The target is a DUF7674 domain-containing protein from Enterobacterales, and the site in question is a largely helical stretch of its surface.

Target sequence: MDKYIDDYLTVFAQTSEYIKNEVNRCIEYWLPEPPPTILLFSLVGKALVNQLGSLSQLEKSTLFQHIETGMRSDNDELATAVATGLVESLITASDENESVWQEIESYLHVESKKHALAWKNFGQ

Starting design, a 68-residue minibinder: SLRERVEELIEEFESGRLPEDEREAARLILIQYLHENAGFTFEDFAPYGPDEGPFIAERAAAVLVERQ

Structure prediction before any mutation:
Amino acid sequence: MDKYIDDYLTVFAQTSEYIKNEVNRCIEYWLPEPPPTILLFSLVGKALVNQLGSLSQLEKSTLFQHIETGMRSDNDELATAVATGLVESLITASDENESVWQEIESYLHVESKKHALAWKNFGQ
Amino acid sequence: SLRERVEELIEEFESGRLPEDEREAARLILIQYLHENAGFTFEDFAPYGPDEGPFIAERAAAVLVERQ
Repeated sequence: MDKYIDDYLTVFAQTSEYIKNEVNRCIEYWLPEPPPTILLFSLVGKALVNQLGSLSQLEKSTLFQHIETGMRSDNDELATAVATGLVESLITASDENESVWQEIESYLHVESKKHALAWKNFGQ
Repeated sequence: SLRERVEELIEEFESGRLPEDEREAARLILIQYLHENAGFTFEDFAPYGPDEGPFIAERAAAVLVERQ
């Protein structure tokens, strides 16, 4: 797995043991090859939604700022994985729980919120 | 390999054998392939929405033929 992808995901894995375990499980499943990057980032997004109740406000704020940084990255592979994998999975994982979505929306920044709302309102 | 997994997924879509609980992962694998092999970005995927897997599979199949 490319170093910059690994470094980017470390922020999530250091914040939550649950996210770390989900990432490691995905990597192990795909061995000896790296997992598809977009798929891995989708699992991170689902794991983040699962962890919202366990994270402090500061930890959530830090992680969602990190997501916005990824959305704005000049690295096309990273930006695409954040947008299409991670951010879209936040919507999918919160689809049946409006209060969870409202919390996610309250933490999303400019570019990540724009993408999430476009995905959530697809076909509107 | 990603290519081999994509070939399997296209066949599963065409035959109707893809289980519903595997559709999201399948969509993401196909999107990864299009990104790597045809330069697609998240802006190119915006029109597809959830459950547009068959359209994405058609695009991936065309790319597979072109890149052999």

The site includes target residues P36 to L39, a helical run from D76 to T92, and the aromatic W119 and F122. Every structure and outcome here is a computational prediction, and none comes from an assay. Substitutions are always in the binder, and each mutant is compared with the reference, the best design so far. The first reference is the starting design, which has no reliable pose on the target.

## Mutant 1: R27F

Problem: What happens when R27F trades a positive charge in helix 2 for an aromatic ring?

Solution: Predicted affinity is lower, and the reference stands. Neither design can be placed confidently on the target, so there are no contacts to explain the difference.

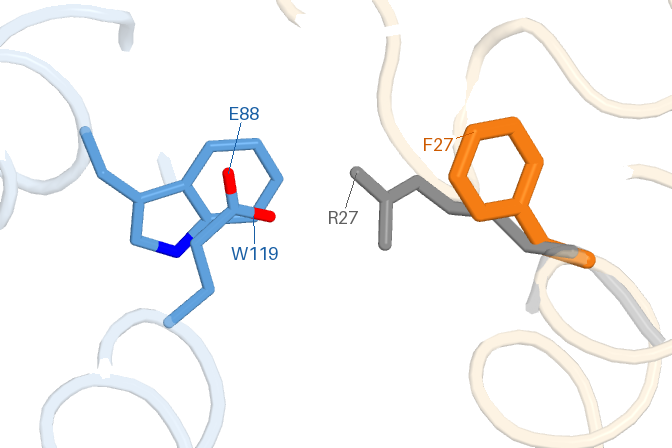
R27F is shown with the old side chain in gray, the new one in orange, and target residues E88 and W119 in blue. The close-ups each come from a single predicted structure, whose polar contacts are dashed; only those that persist from model to model count as bonds in the text.

## Mutant 2: E12L and A25E

Problem: E12L removes an acid from helix 1, and A25E adds one to helix 2. How does the pair fare?

Solution: This mutant is expected to be a stronger binder and becomes the reference. A credible pose emerges, with binder E25 resting against target L39, presumably through its methylene groups. Binder L12 makes no lasting target contact, but could matter to the fold, so neither substitution can claim the gain alone.

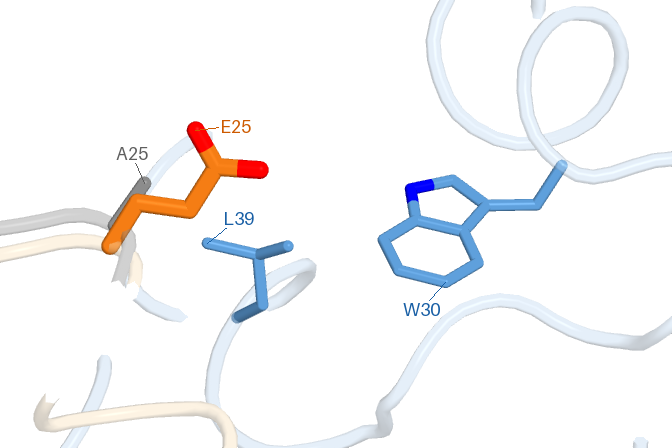
A25E is shown with target W30 and L39.

## Mutant 3: Q32L

Problem: Q32L replaces an amide in helix 2 with a hydrocarbon. Which way does the prediction move?

Solution: The mutant is far inferior by the score. Binder Q32 lies against target P36, T37 and I38 and hydrogen bonds to the backbone of the latter two. A leucine side chain cannot form those bonds, which probably explains why the pose becomes uncertain.

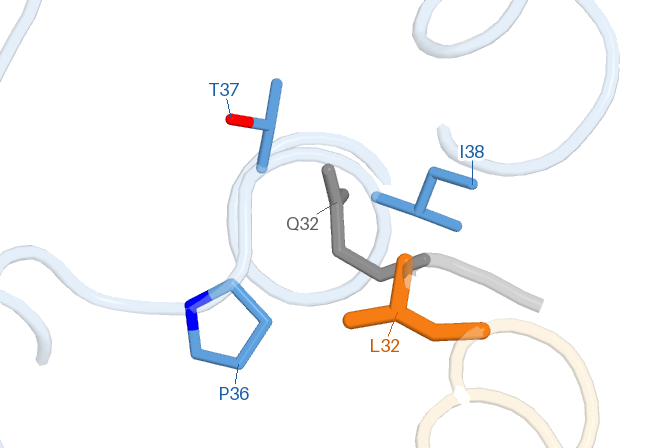
Q32L appears beside target P36, T37 and I38.

## Mutant 4: Q32E and F42V

Problem: What if Q32E keeps glutamine's shape but adds a charge, while F42V shrinks a loop residue?

Solution: A weaker binder is expected, and no dependable pose remains. In the reference, Q32 bonds to the target backbone and F42 covers target A79, T80 and A83. Glutamate lacks the amide's hydrogen bond donor and valine lacks the ring's reach, so either may be responsible.

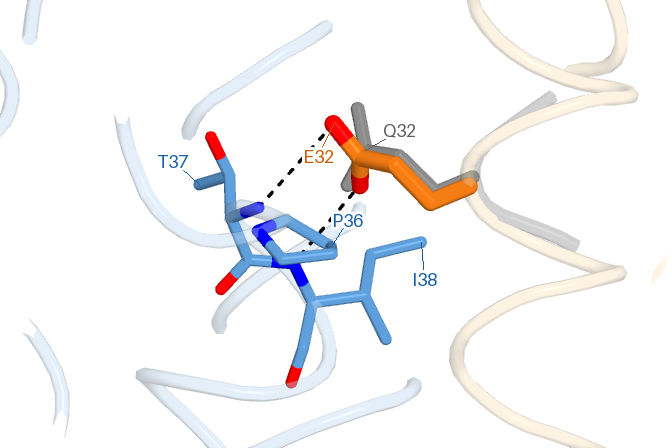
Q32E is drawn with target P36, T37 and I38.

## Mutant 5: H35S

Problem: H35S swaps a ring in helix 2 for a small hydroxyl side chain. What follows?

Solution: Predicted affinity is higher, and H35S is carried forward. Binder H35 leans on target D76, E77 and T80, whereas S35 only grazes I38 and T80. Elsewhere, binder I31 now meets target I38, and target T80 gains both a hydrogen bond with the backbone of binder F42 and contact with binder F45. The smaller residue seems to let its neighbors settle closer.

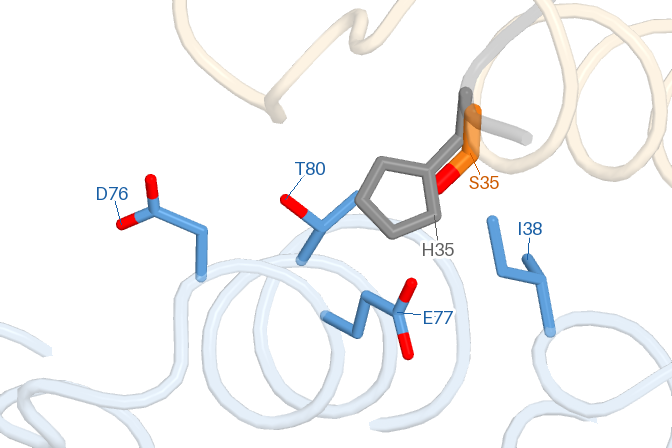
H35S is shown among target I38, D76, E77 and T80.

## Mutant 6: F42P

Problem: How does the binder's loop respond to the rigid residue introduced by F42P?

Solution: The mutant is expected to be a far weaker binder, with no trustworthy pose. Binder F42 contacts target A79, T80, A83 and H115, and its backbone bonds to T80. Proline removes the aromatic ring, has no backbone NH and restricts the loop, any of which could undo that arrangement.

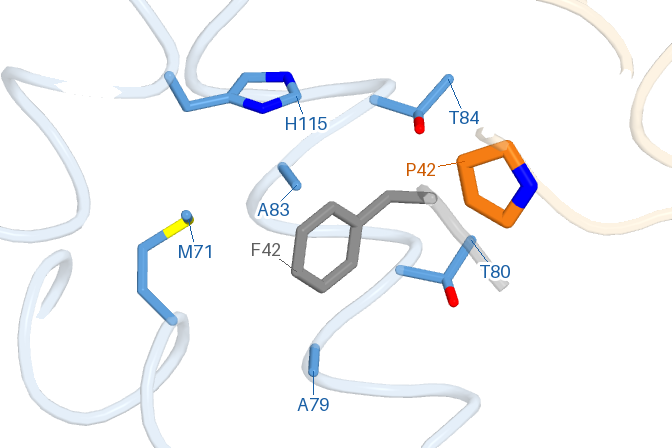
F42P appears with target residues including A79, T80, A83 and H115.

## Mutant 7: G49S

Problem: G49S gives a loop glycine a small side chain. Does it matter?

Solution: The mutant is inferior by the score. Binder G49 brushes target W119 and F122, while S49 brushes only W119. Binder L28 gains contact with target I38, so the contacts give no clear explanation. The loop may need a backbone shape that glycine adopts most easily.

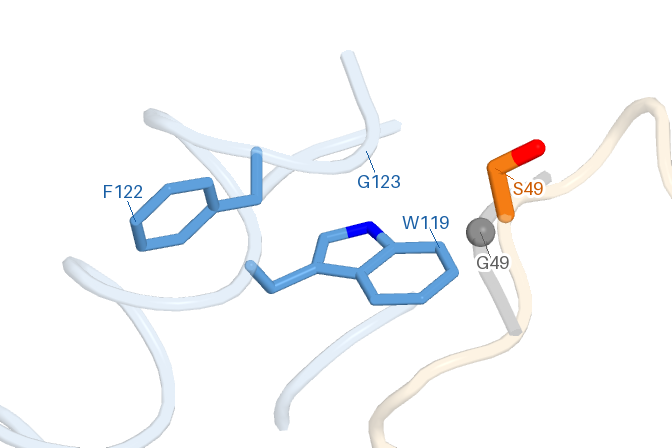
G49S is drawn near target W119, F122 and G123.

## Mutant 8: F55E

Problem: What comes of F55E, which turns an aromatic residue of helix 3 into an acid?

Solution: Predicted affinity is far higher, making this the new reference. Neither side chain touches the target consistently, so contacts do not account for the gain. Glutamate may suit the early part of the helix or improve the binder's charge distribution.

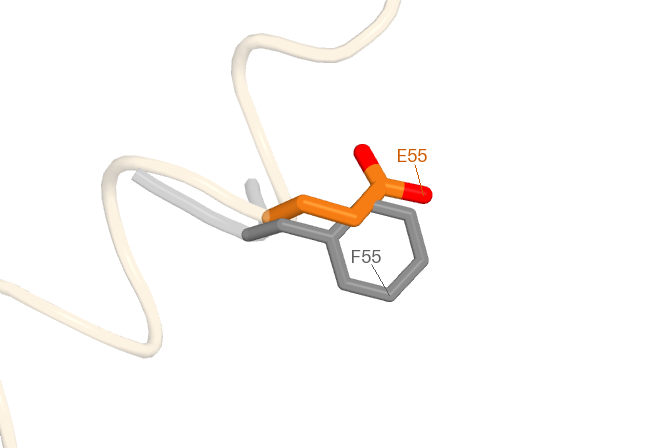
F55E is shown with no target residue close enough to draw.

## Mutant 9: L28V

Problem: L28V keeps a helix 2 residue hydrophobic but shortens it. What is the effect?

Solution: A far weaker binder is expected. Binder L28 sits against target L39. Valine touches target I38, L39 and S42, yet binder F45 loses its contact with target T80. Valine branches next to the backbone and favors helices less, so it may shift the binder's seating. Touching more residues need not mean fitting better.

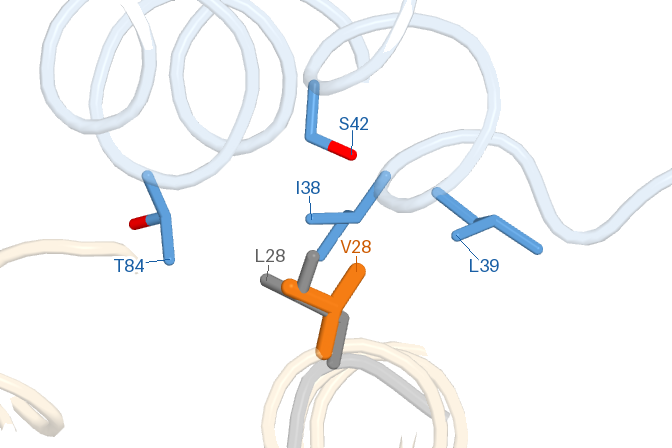
L28V appears with target I38, L39, S42 and T84.

## Mutant 10: P47A

Problem: P47A lifts a backbone constraint in the loop. How does the mutant compare?

Solution: It is superior by the score, and A47 joins the reference. Both proline and alanine only skim target F122, but binder F45 gains contact with target T84. A more pliable loop plausibly lets that nearby ring settle against the target helix.

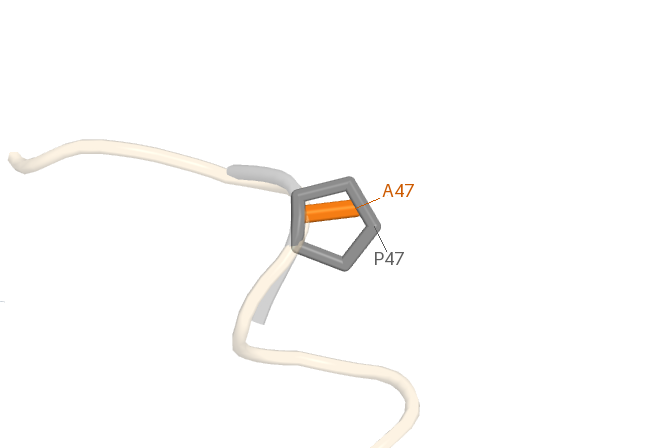
P47A is shown with no target residue within drawing range.

## Mutant 11: F42L and Y48V

Problem: What happens when F42L and Y48V make two aromatic loop residues aliphatic?

Solution: Predicted affinity is far lower, and the binder's placement becomes unreliable. In the reference, F42 lies over target A79, T80 and A83, while Y48 only glances off target W119 and F122. That makes F42L the likelier cause, though the pair is not separated.

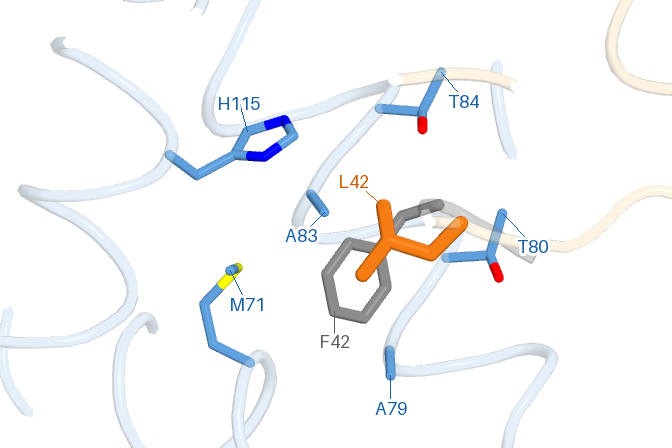
F42L is drawn with target residues including A79, T80 and A83.

## Mutant 12: Q32E and S35R

Problem: Q32E and S35R put opposite charges about a turn apart on helix 2. What is the result?

Solution: By the score, the mutant is far inferior. Where binder S35 just grazes target I38, R35 contacts target T80 and forms a salt bridge with E77. Binder E32, however, loses the hydrogen bond to target T37 and the packing against I38, although it still bonds to the I38 backbone. It also brings negative charge near target E77. The lost bond, repulsion or renewed bulk at position 35 could outweigh the bridge.

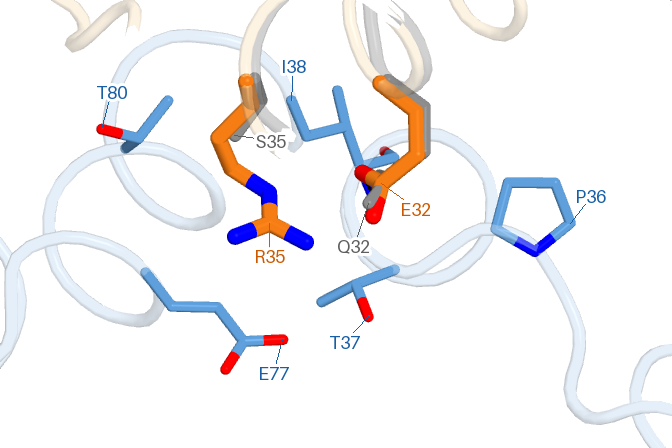
Q32E and S35R appear with target P36, T37, I38, E77 and T80.

## Mutant 13: E25M and G49I

Problem: How does the binder fare with added hydrophobicity from E25M in helix 2 and G49I in the loop?

Solution: It is expected to be a much weaker binder and has no convincing pose. The reference sets E25 against target L39, and G49 lightly against target W119 and F122. Trouble with isoleucine would agree with the G49S result, but methionine may contribute too.

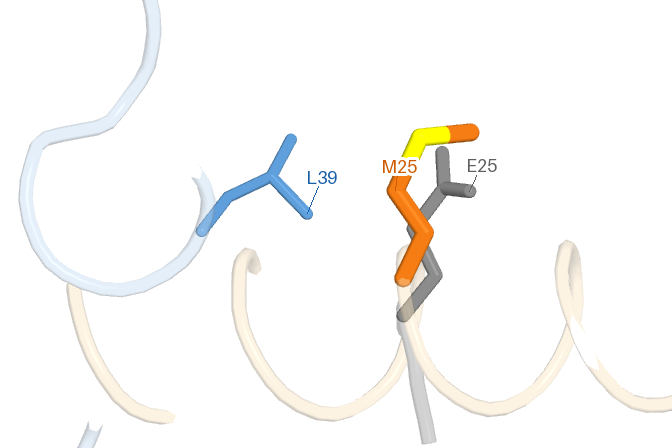
E25M is shown beside target L39.

## Mutant 14: R27K and F42V

Problem: R27K preserves a charge in helix 2, and F42V puts valine in the loop. What do they do together?

Solution: Predicted affinity is much lower, with the pose left unresolved. Binder R27 otherwise rests on target W119, and binder F42 on target A79, T80 and A83. Both substitutions remove a flat group suited to packing, and their shares of the loss are unknown.

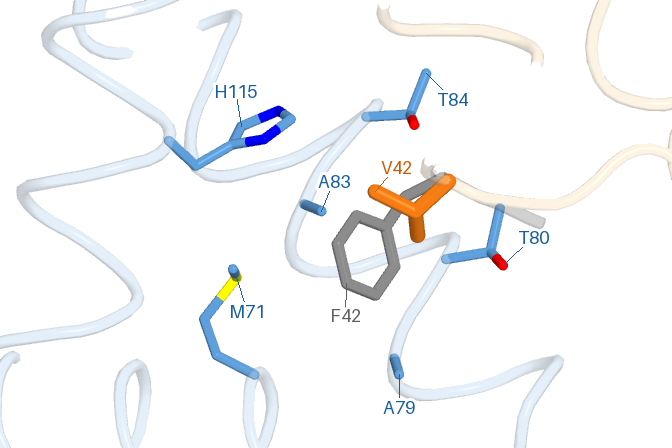
F42V appears with target residues including A79, T80 and A83.

## Mutant 15: P54L

Problem: What does P54L do by replacing a proline in helix 3 with leucine?

Solution: It makes the mutant far inferior by the score, so the reference stays. Neither residue has a persistent target contact, and the interface offers no explanation. An effect on the binder's own packing is possible.

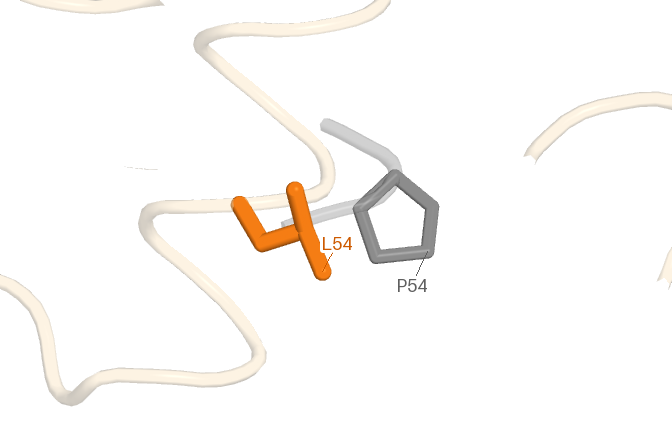
P54L is shown with the old binder laid onto the new pose and no target residue close enough to draw.

## Mutant 16: P54L and V65L

Problem: What if P54L comes with V65L, farther along helix 3?

Solution: A stronger binder is expected, and both substitutions enter the reference. Since P54L alone is unfavorable, V65L makes the difference in this background, although it is untested by itself.

Neither position holds a target contact before or after, yet the interface shifts. The backbone of binder S1 hydrogen bonds to target E33, binder R27 forms a salt bridge with target E88, and binder L28 reaches target I38. Meanwhile, binder I31 leaves target T84, and binder F45 leaves target T80 and T84. Repacking within the binder may be changing how it meets the site.

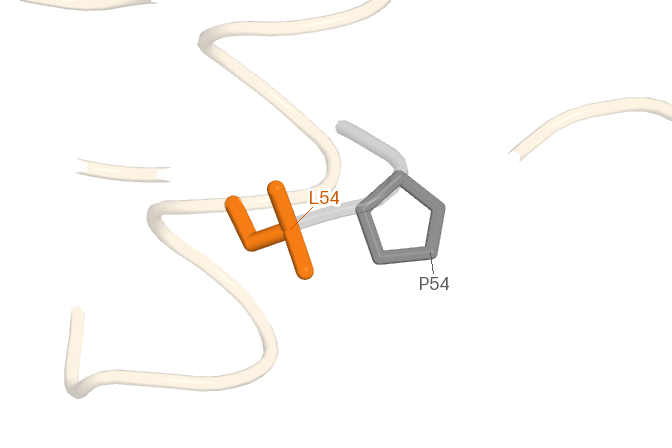
P54L in the double mutant is shown with the old binder laid onto the new pose and no target residue in drawing range.

## Mutant 17: E24R and F42Y

Problem: E24R reverses a charge in helix 2, and F42Y adds a hydroxyl to the loop's ring. Where does this leave the prediction?

Solution: Predicted affinity is about unchanged, and the reference is kept. Binder position 24 exchanges its salt bridge with target K46 for a hydrogen bond to target S42 and contact with T92. Binder Y42 preserves the contacts with target M71, A79, T80 and A83 and the backbone bond to T80, and adds H115. Both substitutions appear tolerated, though opposing effects could cancel.

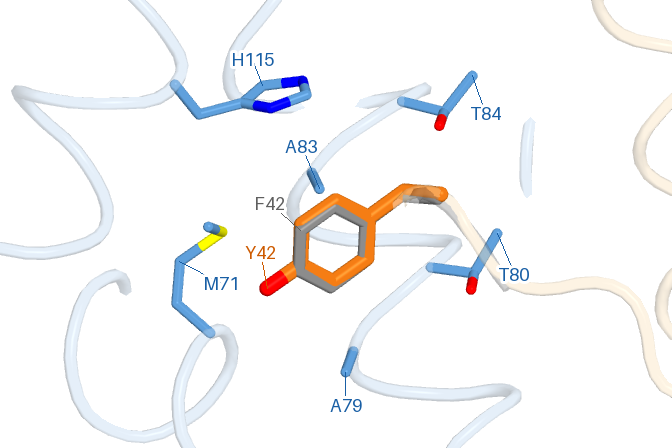
F42Y is drawn with target M71, A79, T80, A83, T84 and H115.

## Mutant 18: E24D and I29V

Problem: What follows when E24D and I29V each trim a carbon from a helix 2 side chain?

Solution: The mutant is roughly level by the score and is not adopted. Binder D24 loses the salt bridge to target K46, presumably for lack of reach. Binder I29 skims target P36, and V29 skims both P36 and L39. Together with the previous mutant, this suggests that the bridge is dispensable.

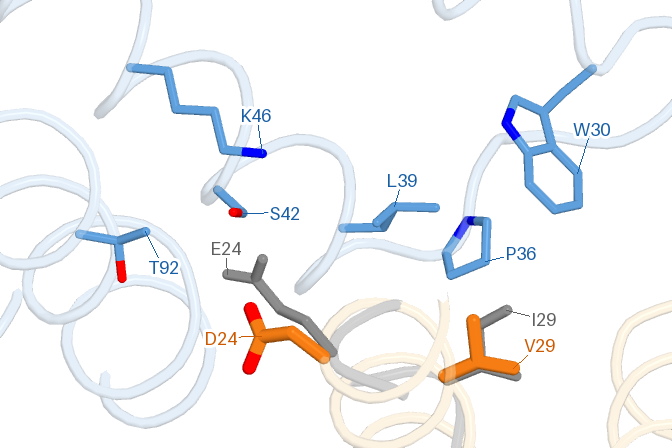
E24D and I29V appear with target residues including P36, L39 and K46.

## Mutant 19: F42K

Problem: How does the long, charged side chain of F42K compare with the ring in the loop?

Solution: Predicted affinity is lower, so F42 stays. Lysine retains contact with target A79, T80 and A83 and the backbone bond to T80, but misses M71. Binder L28 also loses target I38, while binder E24, I29 and F45 gain contacts with target T92, W30 and T80, respectively. Lysine's methylene chain probably replaces the ring only in part.

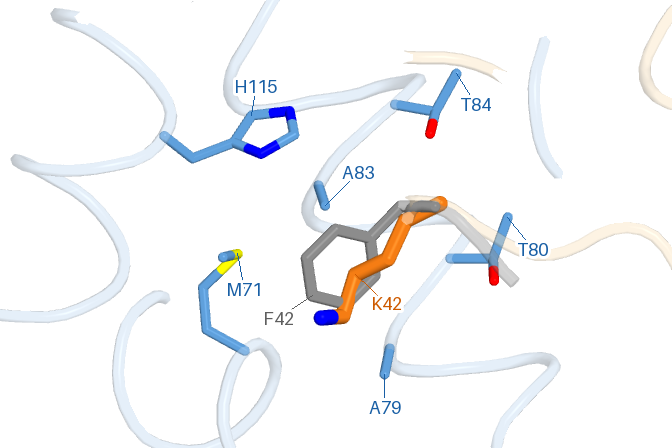
F42K is shown with target residues including M71, A79, T80 and A83.

## What the predictions favor

The best design is mutant 16, which carries E12L, A25E, H35S, P47A, P54L, F55E and V65L. Its modelled interface is confident, and it is expected to be a far stronger binder than the starting design.

Final sequence: SLRERVEELIELFESGRLPEDEREEARLILIQYLSENAGFTFEDFAAYGPDEGLEIAERAAAVLLERQ

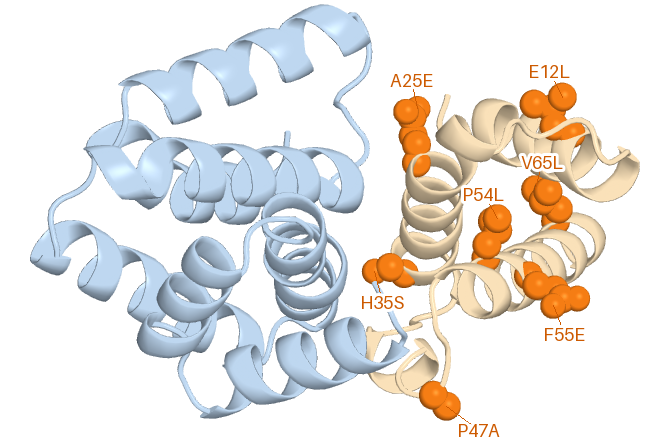
The final complex shows the target in pale blue and the binder in pale orange, with side chains that differ from the start as orange spheres.

The predictions favor an interface carried by binder helix 2 and the loop after it. Position 32 calls for glutamine, whose neutral amide bonds to the backbone of target T37 and I38. Position 28 favors leucine over valine against target I38 and L39. Position 42 favors an aromatic ring over target M71, A79, T80 and A83, with its backbone free to bond to T80: phenylalanine serves, and apparently so does tyrosine.

Around these anchors, binder E25 meets target L39, binder I31 meets target I38, and binder R27 engages target E88 and W119. Binder T41 lies on target D76 and binder P50 on target W119 and Q124, though neither is varied. The salt bridge from binder E24 to target K46 seems optional.

The predictions also favor a small serine at binder position 35, alanine at 47, glycine at 49 and, away from the interface, glutamate at 55. They disfavor leucine at 32, proline or lysine at 42, and P54L without V65L. Glutamate at 32 and valine or leucine at 42 also look best avoided, although each is tried only alongside another substitution.